# Mutating a minibinder against a lipoyl-binding domain

The target was a lipoyl-binding domain-containing protein from Acidobacteriota.

Target sequence: MAIEEGAIATILRVPKSGGIPTTKVRVVRWFKKEGSKVTQGEPVVELETDKVNYELDSPAAGILLKIVAAVDAEVPVGDPLGCIGRLGETLPEF

Starting binder: SEEEIRRWLENFLEYFVDANVKDLVGASVEEAKRRFREDMEDLFQAVIEFADGFPERARRITDGLREREKRRFEEKLAEAIRNQ

Predicted starting complex, target first:
Amino acid sequence: MAIEEGAIATILRVPKSGGIPTTKVRVVRWFKKEGSKVTQGEPVVELETDKVNYELDSPAAGILLKIVAAVDAEVPVGDPLGCIGRLGETLPEF
Amino acid sequence: SEEEIRRWLENFLEYFVDANVKDLVGASVEEAKRRFREDMEDLFQAVIEFADGFPERARRITDGLREREKRRFEEKLAEAIRNQ
């Protein structure tokens, strides 16, 4: 049985945006629970900046394995929000 | 291997059960049991769907875990209720 080598679960992070001069965001709500299926491009969390709210899409298909940033958490740009993975992928430590 | 995948899922389920107990301790016992089962079945379906060439093995693993994890949830829920 071949398991893809080097497959690591995807960390969902607060993205940097060239159009948003913000250093952190607040988690407004999660659209998915831990253990839920997610598809690539599916909105999973709503984030609030000083100027606008936006929905962050999942970068990968898989299972939402962990929500690191709870609702109302303030999360710096670049920091983890959660983790998405599939069976056999290496889970990152938080 | 199938054993490695089973252990991976068992480790995640330990976290999953604990998280669900915390979320559901405020519901009635019967509502908590019903909601846990729905969430666990959703997880198992996702595991099978993303099994990449061995969905039959994934189904066997999840079938083997279903009743055990349901009982584990019920035991932990009862304990959480007794302890506040």
């Amino acid at each position: 049985m071949a398991i893809e080598e080097g497959a690591i679960a995807t960390i969902l992070r607060v993205p940097k945006s060239g159009g948003i001069p913000t250093t952190k965001v607040r988690v407004v709500r999660w659209f998915k629970k831990e253990g839920s299926k997610v598809t690539q491009g599916e909105p999973v969390v709503e984030l609030e900046t000083d100027k606008v709210n936006y929905e962050l899409d999942s970068p990968a298909a898989g299972i939402l394995l962990k929500i690191v940033a709870a609702v109302d958490a303030e999360v710096p740009v670049g920091d983890p929000l959660g983790c998405i993975g599939r069976l056999g992928e290496t889970l990152p430590e938080f | 291997s199938e054993e490695e995948i089973r252990r991976w899922l068992e480790n995640f389920l330990e976290y999953f059960v604990d998280a669900n107990v915390k979320d559901l301790v405020g519901a009635s016992v019967e509502e908590a049991k019903r909601r846990f089962r729905e969430d666990m079945e959703d997880l198992f379906q996702a595991v099978i769907e993303f099994a990449d060439g061995f969905p039959e093995r994934a189904r066997r693993i999840t079938d083997g875990l279903r009743e055990r994890e349901k009982r584990r949830f019920e035991e932990k829920l009862a304990e959480a209720i007794r302890n506040q």

All structures and binding outcomes here were computed predictions, not measurements.

## 1. W8M

In the binder's first helix, W8 lay against target L65, R86 and L87 and hydrogen-bonded to the backbone of E89. Methionine left predicted affinity about the same, so the starting design remained the incumbent, the best so far. The pose shifted: M8 touched target G88, while binder L9 and F12 replaced I5 against target L87. That repacking may have offset the lost ring and hydrogen bond.

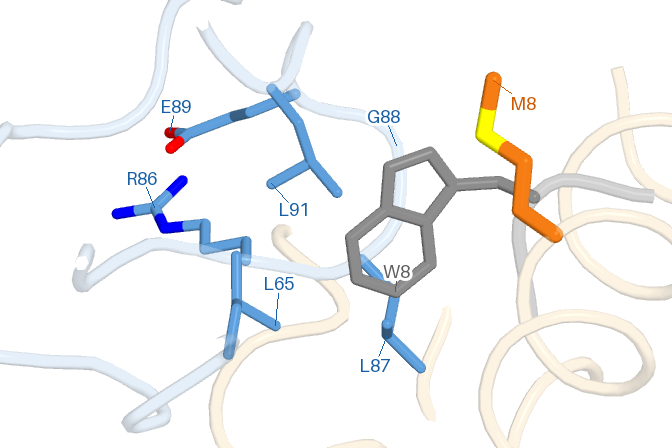
W8M, with the old side chain in gray, the new one in orange and target residues, including L65, L87, G88 and E89, in blue. The close-ups each come from a single predicted structure, whose polar contacts are dashed; the text follows the consensus of the predictions, so the two can differ.

## 2. E49K

E49, on the binder's second helix, formed a salt bridge with target K37. The calculation disfavored lysine here. The mutant could not be placed reliably on the target, probably because an attractive pair had become two neighboring positive charges.

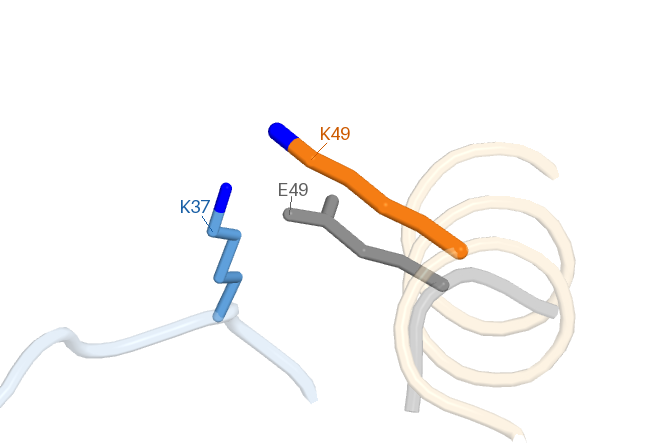
E49K overlaid on the earlier pose, beside target K37.

## 3. A46Q

Binder A46, one turn away, rested its methyl group against target K37 and I63. With glutamine, predicted affinity was lower, and the binding geometry became uncertain. A longer, polar side chain may not have fitted where the helix ran close to the target.

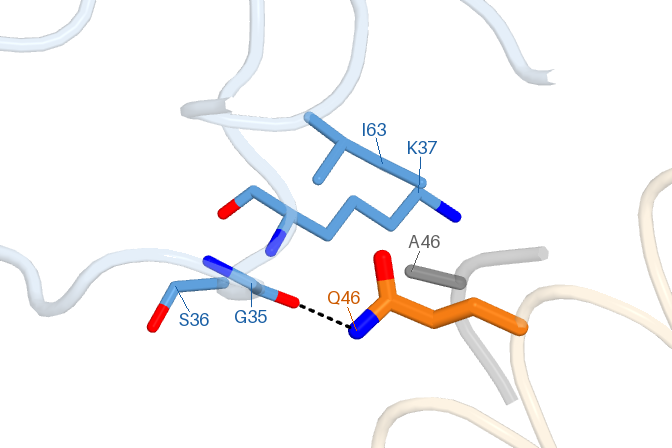
A46Q with target G35, S36, K37 and I63.

## 4. Y15H

On the first helix, binder Y15 leaned on target E34 and hydrogen-bonded to it. The calculation had no real preference between histidine and tyrosine, and the incumbent stayed. H15 only grazed E34, and binder W8 lost its bond to the target backbone. The contacts did not explain why these losses cost so little.

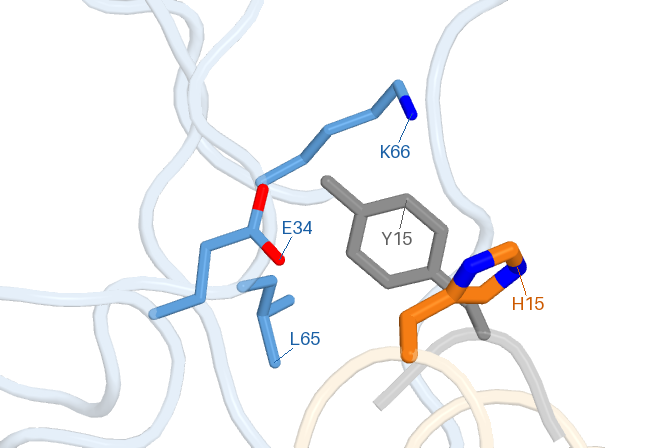
Y15H with target E34, L65 and K66.

## 5. F50D

The ring of F50, on the binder's second helix, touched target K37, A61, G62 and R86. The modelled interface deteriorated with aspartate. No dependable pose emerged, plausibly because burying a carboxylate on this patch meant stripping away its water for too little in return.

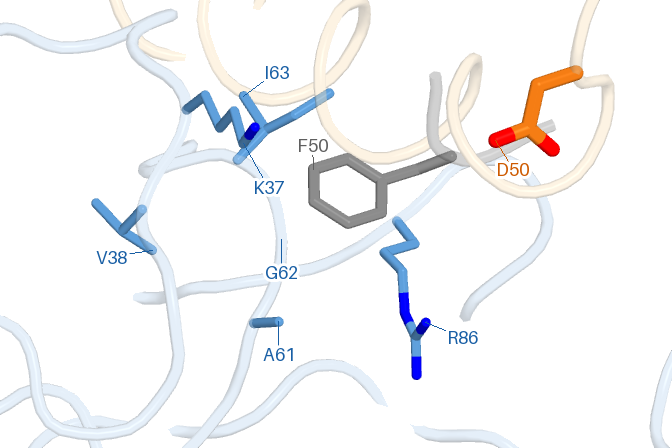
F50D overlaid on the earlier pose, near target K37, A61, G62 and R86.

## 6. F50L

Leucine was next to replace binder F50 and its contacts with target K37, A61, G62 and R86. Predicted affinity was much higher, and this mutant became the incumbent. L50 settled against target G62, I63 and L87, while binder Y15 gained contact with target L91. The smaller, branched side chain seemingly fitted among the aliphatic I63 and L87 better than a flat ring could.

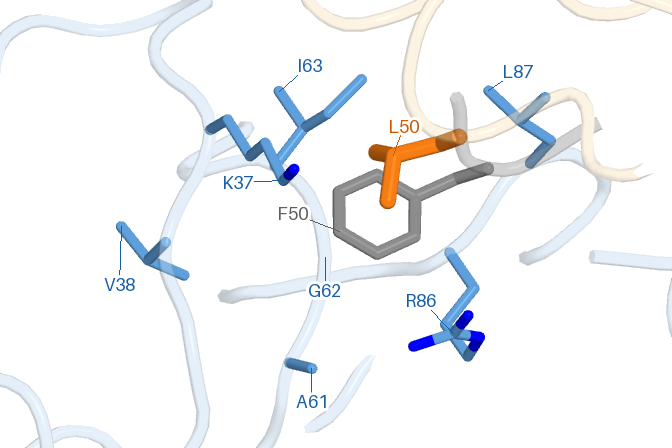
F50L with target K37, G62, I63, R86 and L87.

## 7. W8Q

In the new incumbent, binder W8 covered target L65, L87 and G88 and still bonded to the E89 backbone. Glutamine was strongly disfavored by the calculation. Q8 kept only L87, and although binder L9 and F12 moved onto that residue, L50 left it for target R86. Since methionine had been tolerated in the starting design, nonpolar bulk was probably what glutamine lacked.

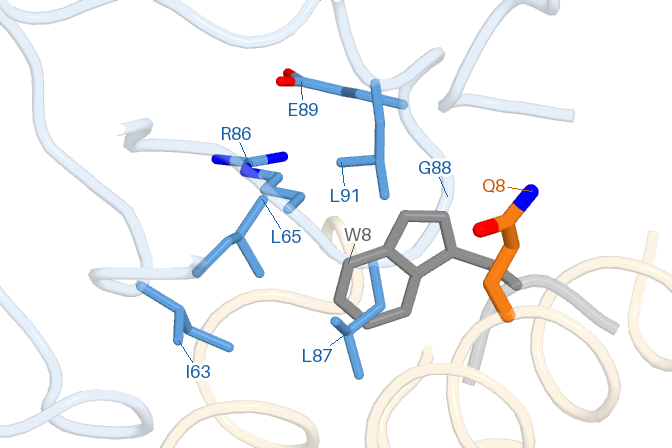
W8Q with target L65, L87, G88 and E89.

## 8. Y15E

Binder Y15 now touched target E34, K66 and L91, retaining its hydrogen bond to E34. Predicted affinity fell sharply with glutamate, and the complex had no convincing arrangement. The mutation removed a broad ring and put a negative charge near E34, likely turning a hydrogen bond into repulsion.

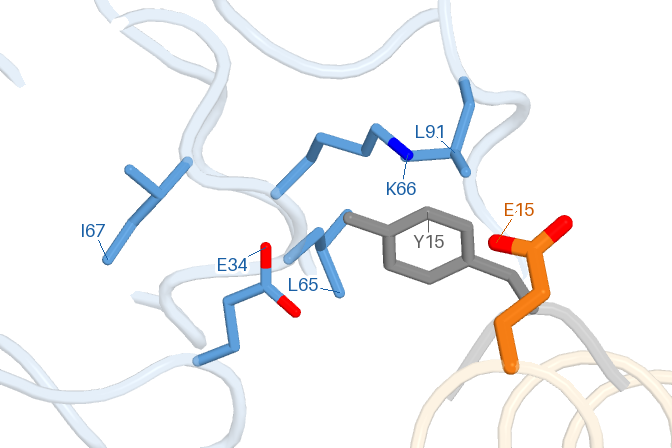
Y15E with target E34, K66 and L91.

## 9. Y15F

Phenylalanine removed only the hydroxyl of binder Y15, the group that bonded to target E34. The modelled interface deteriorated. F15 still met target E34 and K66, but the hydrogen bond and the L91 contact were gone. Together with histidine's earlier neutral result, this suggested that the site suited a ring with a polar group.

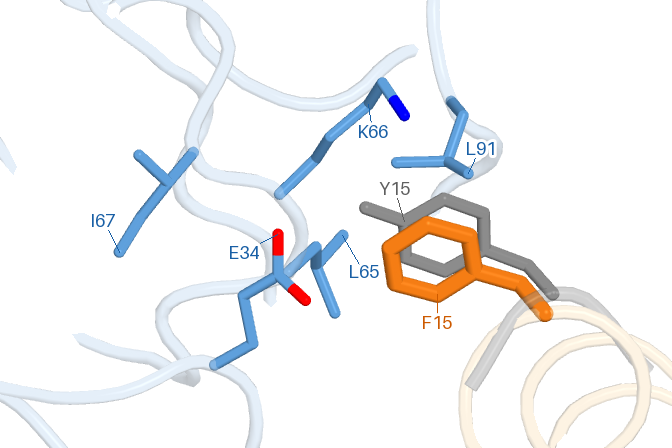
Y15F beside target E34, K66 and L91.

## 10. F16H

F16, on the binder's first helix, only brushed target E34 and G35 in the incumbent. Histidine gave a far lower predicted affinity, with no trustworthy placement of the binder. Such light contacts did not account for the loss, though F16 may have helped hold the binder's own helices together.

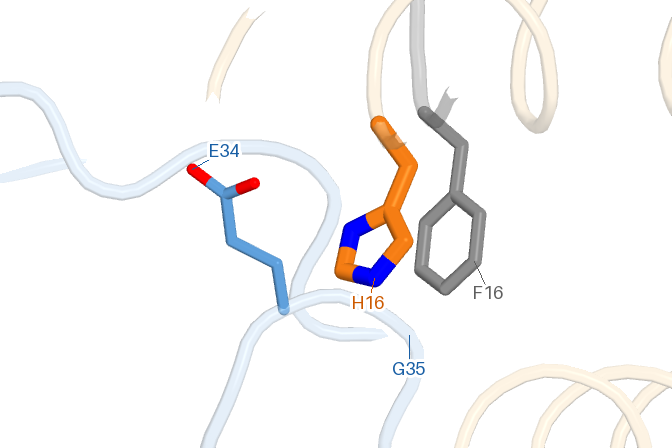
F16H with target E34 and G35.

## 11. D52V

Binder D52 sat in a loop after the second helix, just within reach of target M1. The calculation heavily disfavored valine and left the pose unresolved. The interface offered no clear cause. Aspartate often supports turns, so a change in loop shape was one possibility.

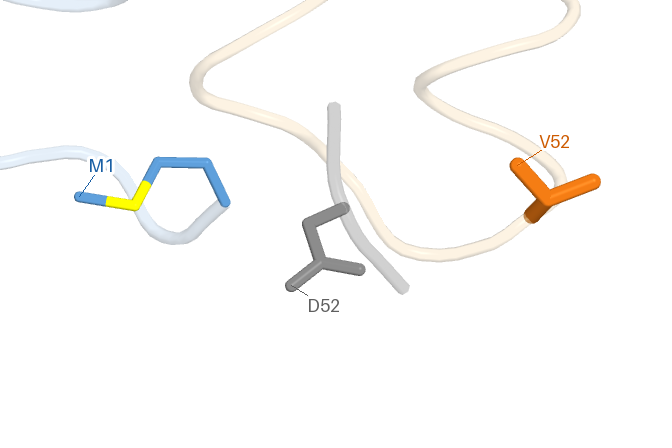
D52V overlaid on the earlier pose, near target M1.

## 12. E4Q

Early in the first helix, binder E4 lay close to another negative charge, target E5. Predicted affinity was essentially unchanged with glutamine, and the mutation was not kept. Q4 hydrogen-bonded to E5, while binder Y15 lost touch with target L91. The two effects may have cancelled, or the original repulsion may have mattered little.

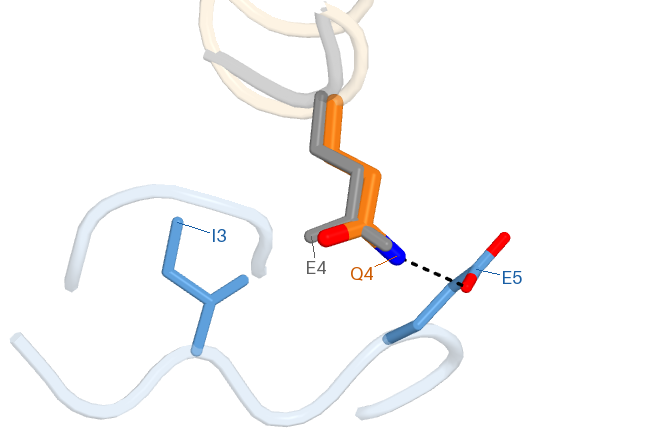
E4Q with target I3 and E5.

## 13. F16L

This mutant put leucine, also hydrophobic, where binder F16 skimmed target E34 and G35. The modelled interface deteriorated badly, leaving no well-defined complex. As with histidine, target contacts did not explain the result. The position may have needed phenylalanine's size and shape as well as its nonpolar character.

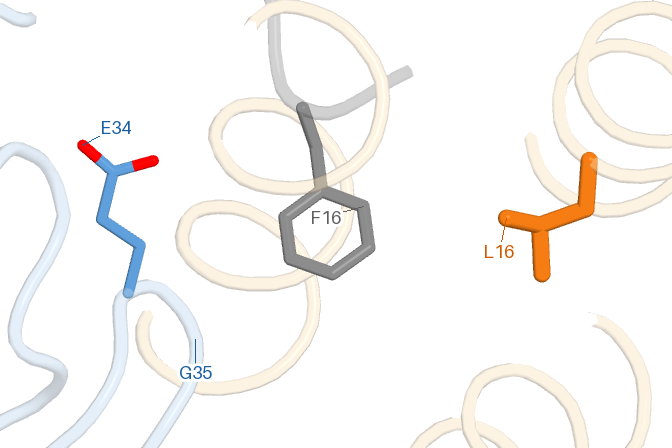
F16L overlaid on the earlier pose, beside target E34 and G35.

## 14. D39N

D39, on the binder's second helix, made a salt bridge with target K33. Its neutral counterpart, asparagine, was favored by the calculation and joined F50L in the incumbent. N39 lay against K33 and hydrogen-bonded to it, while binder D42 came into contact and took over the salt bridge. Removing one charge apparently let the lysine engage both residues.

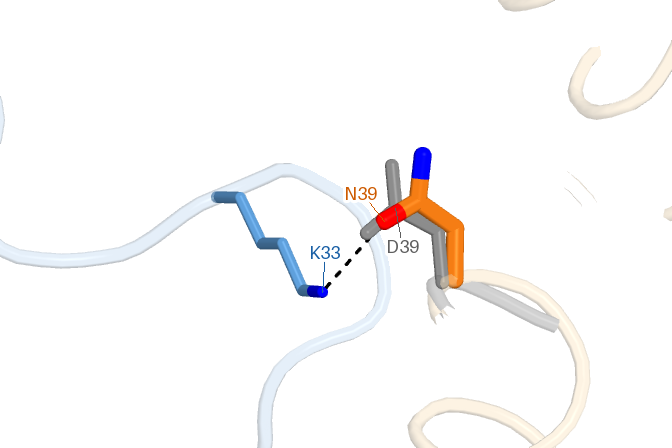
D39N with target K33.

## 15. L50Q

Binder L50 nestled against target G62, I63 and L87. Swapping it for glutamine lowered predicted affinity. Q50 touched target R86 and L87 and bonded to the L87 backbone, but it left G62 and I63, and binder E49 lost its packing against target K37. The new hydrogen bond probably could not repay the lost hydrophobic fit.

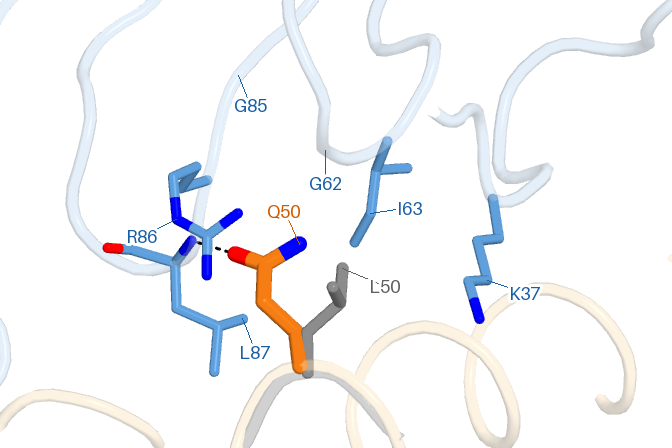
L50Q with target G62, I63, R86 and L87.

## 16. D52E

Glutamate kept the charge of binder D52, which made glancing contact with target M1, and added one methylene. Predicted affinity was much lower, and no reliable pose was found. Again the contacts gave no explanation. Charge alone was evidently insufficient, and both this result and valine's were consistent with a loop that depended on aspartate's geometry.

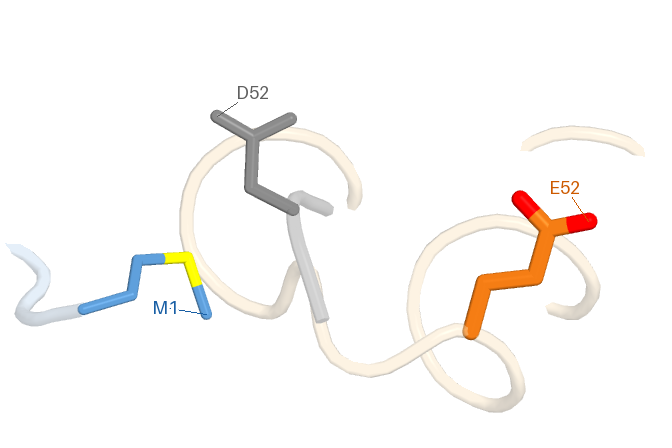
D52E overlaid on the earlier pose, near target M1.

## 17. F12Y

On the first helix, binder F12 rested on target L65, and tyrosine added a hydroxyl to its ring. The modelled interface improved, making this mutant the incumbent. Y12 kept the L65 contact, hydrogen-bonded to that residue's backbone and reached target L91. The gain likely came from adding a polar anchor without giving up nonpolar packing.

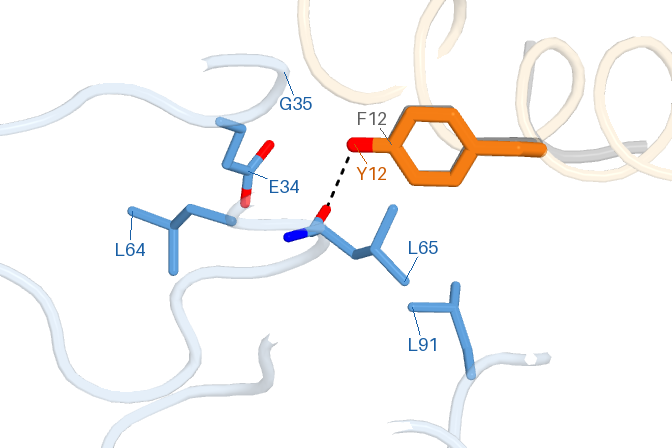
F12Y with target L64, L65 and L91.

## What this target wants from a binder

The best design carried F12Y/D39N/F50L. Its interface was confidently modelled, and its predicted affinity was far higher than that of the starting design.

Final binder: SEEEIRRWLENYLEYFVDANVKDLVGASVEEAKRRFRENMEDLFQAVIELADGFPERARRITDGLREREKRRFEEKLAEAIRNQ

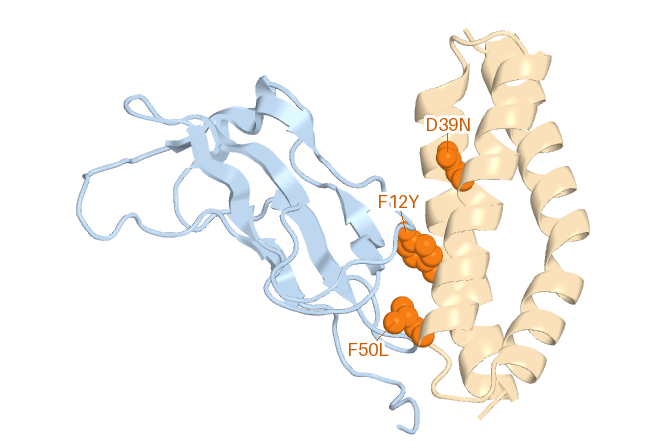
The final complex, with the target in pale blue, the binder in pale orange and the F12Y/D39N/F50L side chains as orange spheres.

The predictions favored two helices covering the target's hydrophobic I63, L65, L87 and L91. On the binder's first helix, they favored rings that both packed and hydrogen-bonded: W8 to the backbone of target E89, Y12 to the backbone of target L65, and Y15 to target E34. Methionine at 8 and histidine at 15 were tolerated in the starting design but brought no gain.

On the second helix, binder L43, V47 and L50 supplied nonpolar contact around target I63 and L87. Only position 50 was varied among these, and leucine was clearly preferred. The calculation also favored a small residue at binder position 46, an acidic E49 facing target K37, and a neutral N39 sharing target K33 with binder D42.

The predictions argued against like charges facing target E34 or K37, glutamine at binder position 8, polar side chains at 50, and removal of the Y15 hydroxyl. They also favored leaving binder F16 and D52 alone: both hardly touched the target, yet even conservative replacements sharply lowered predicted affinity.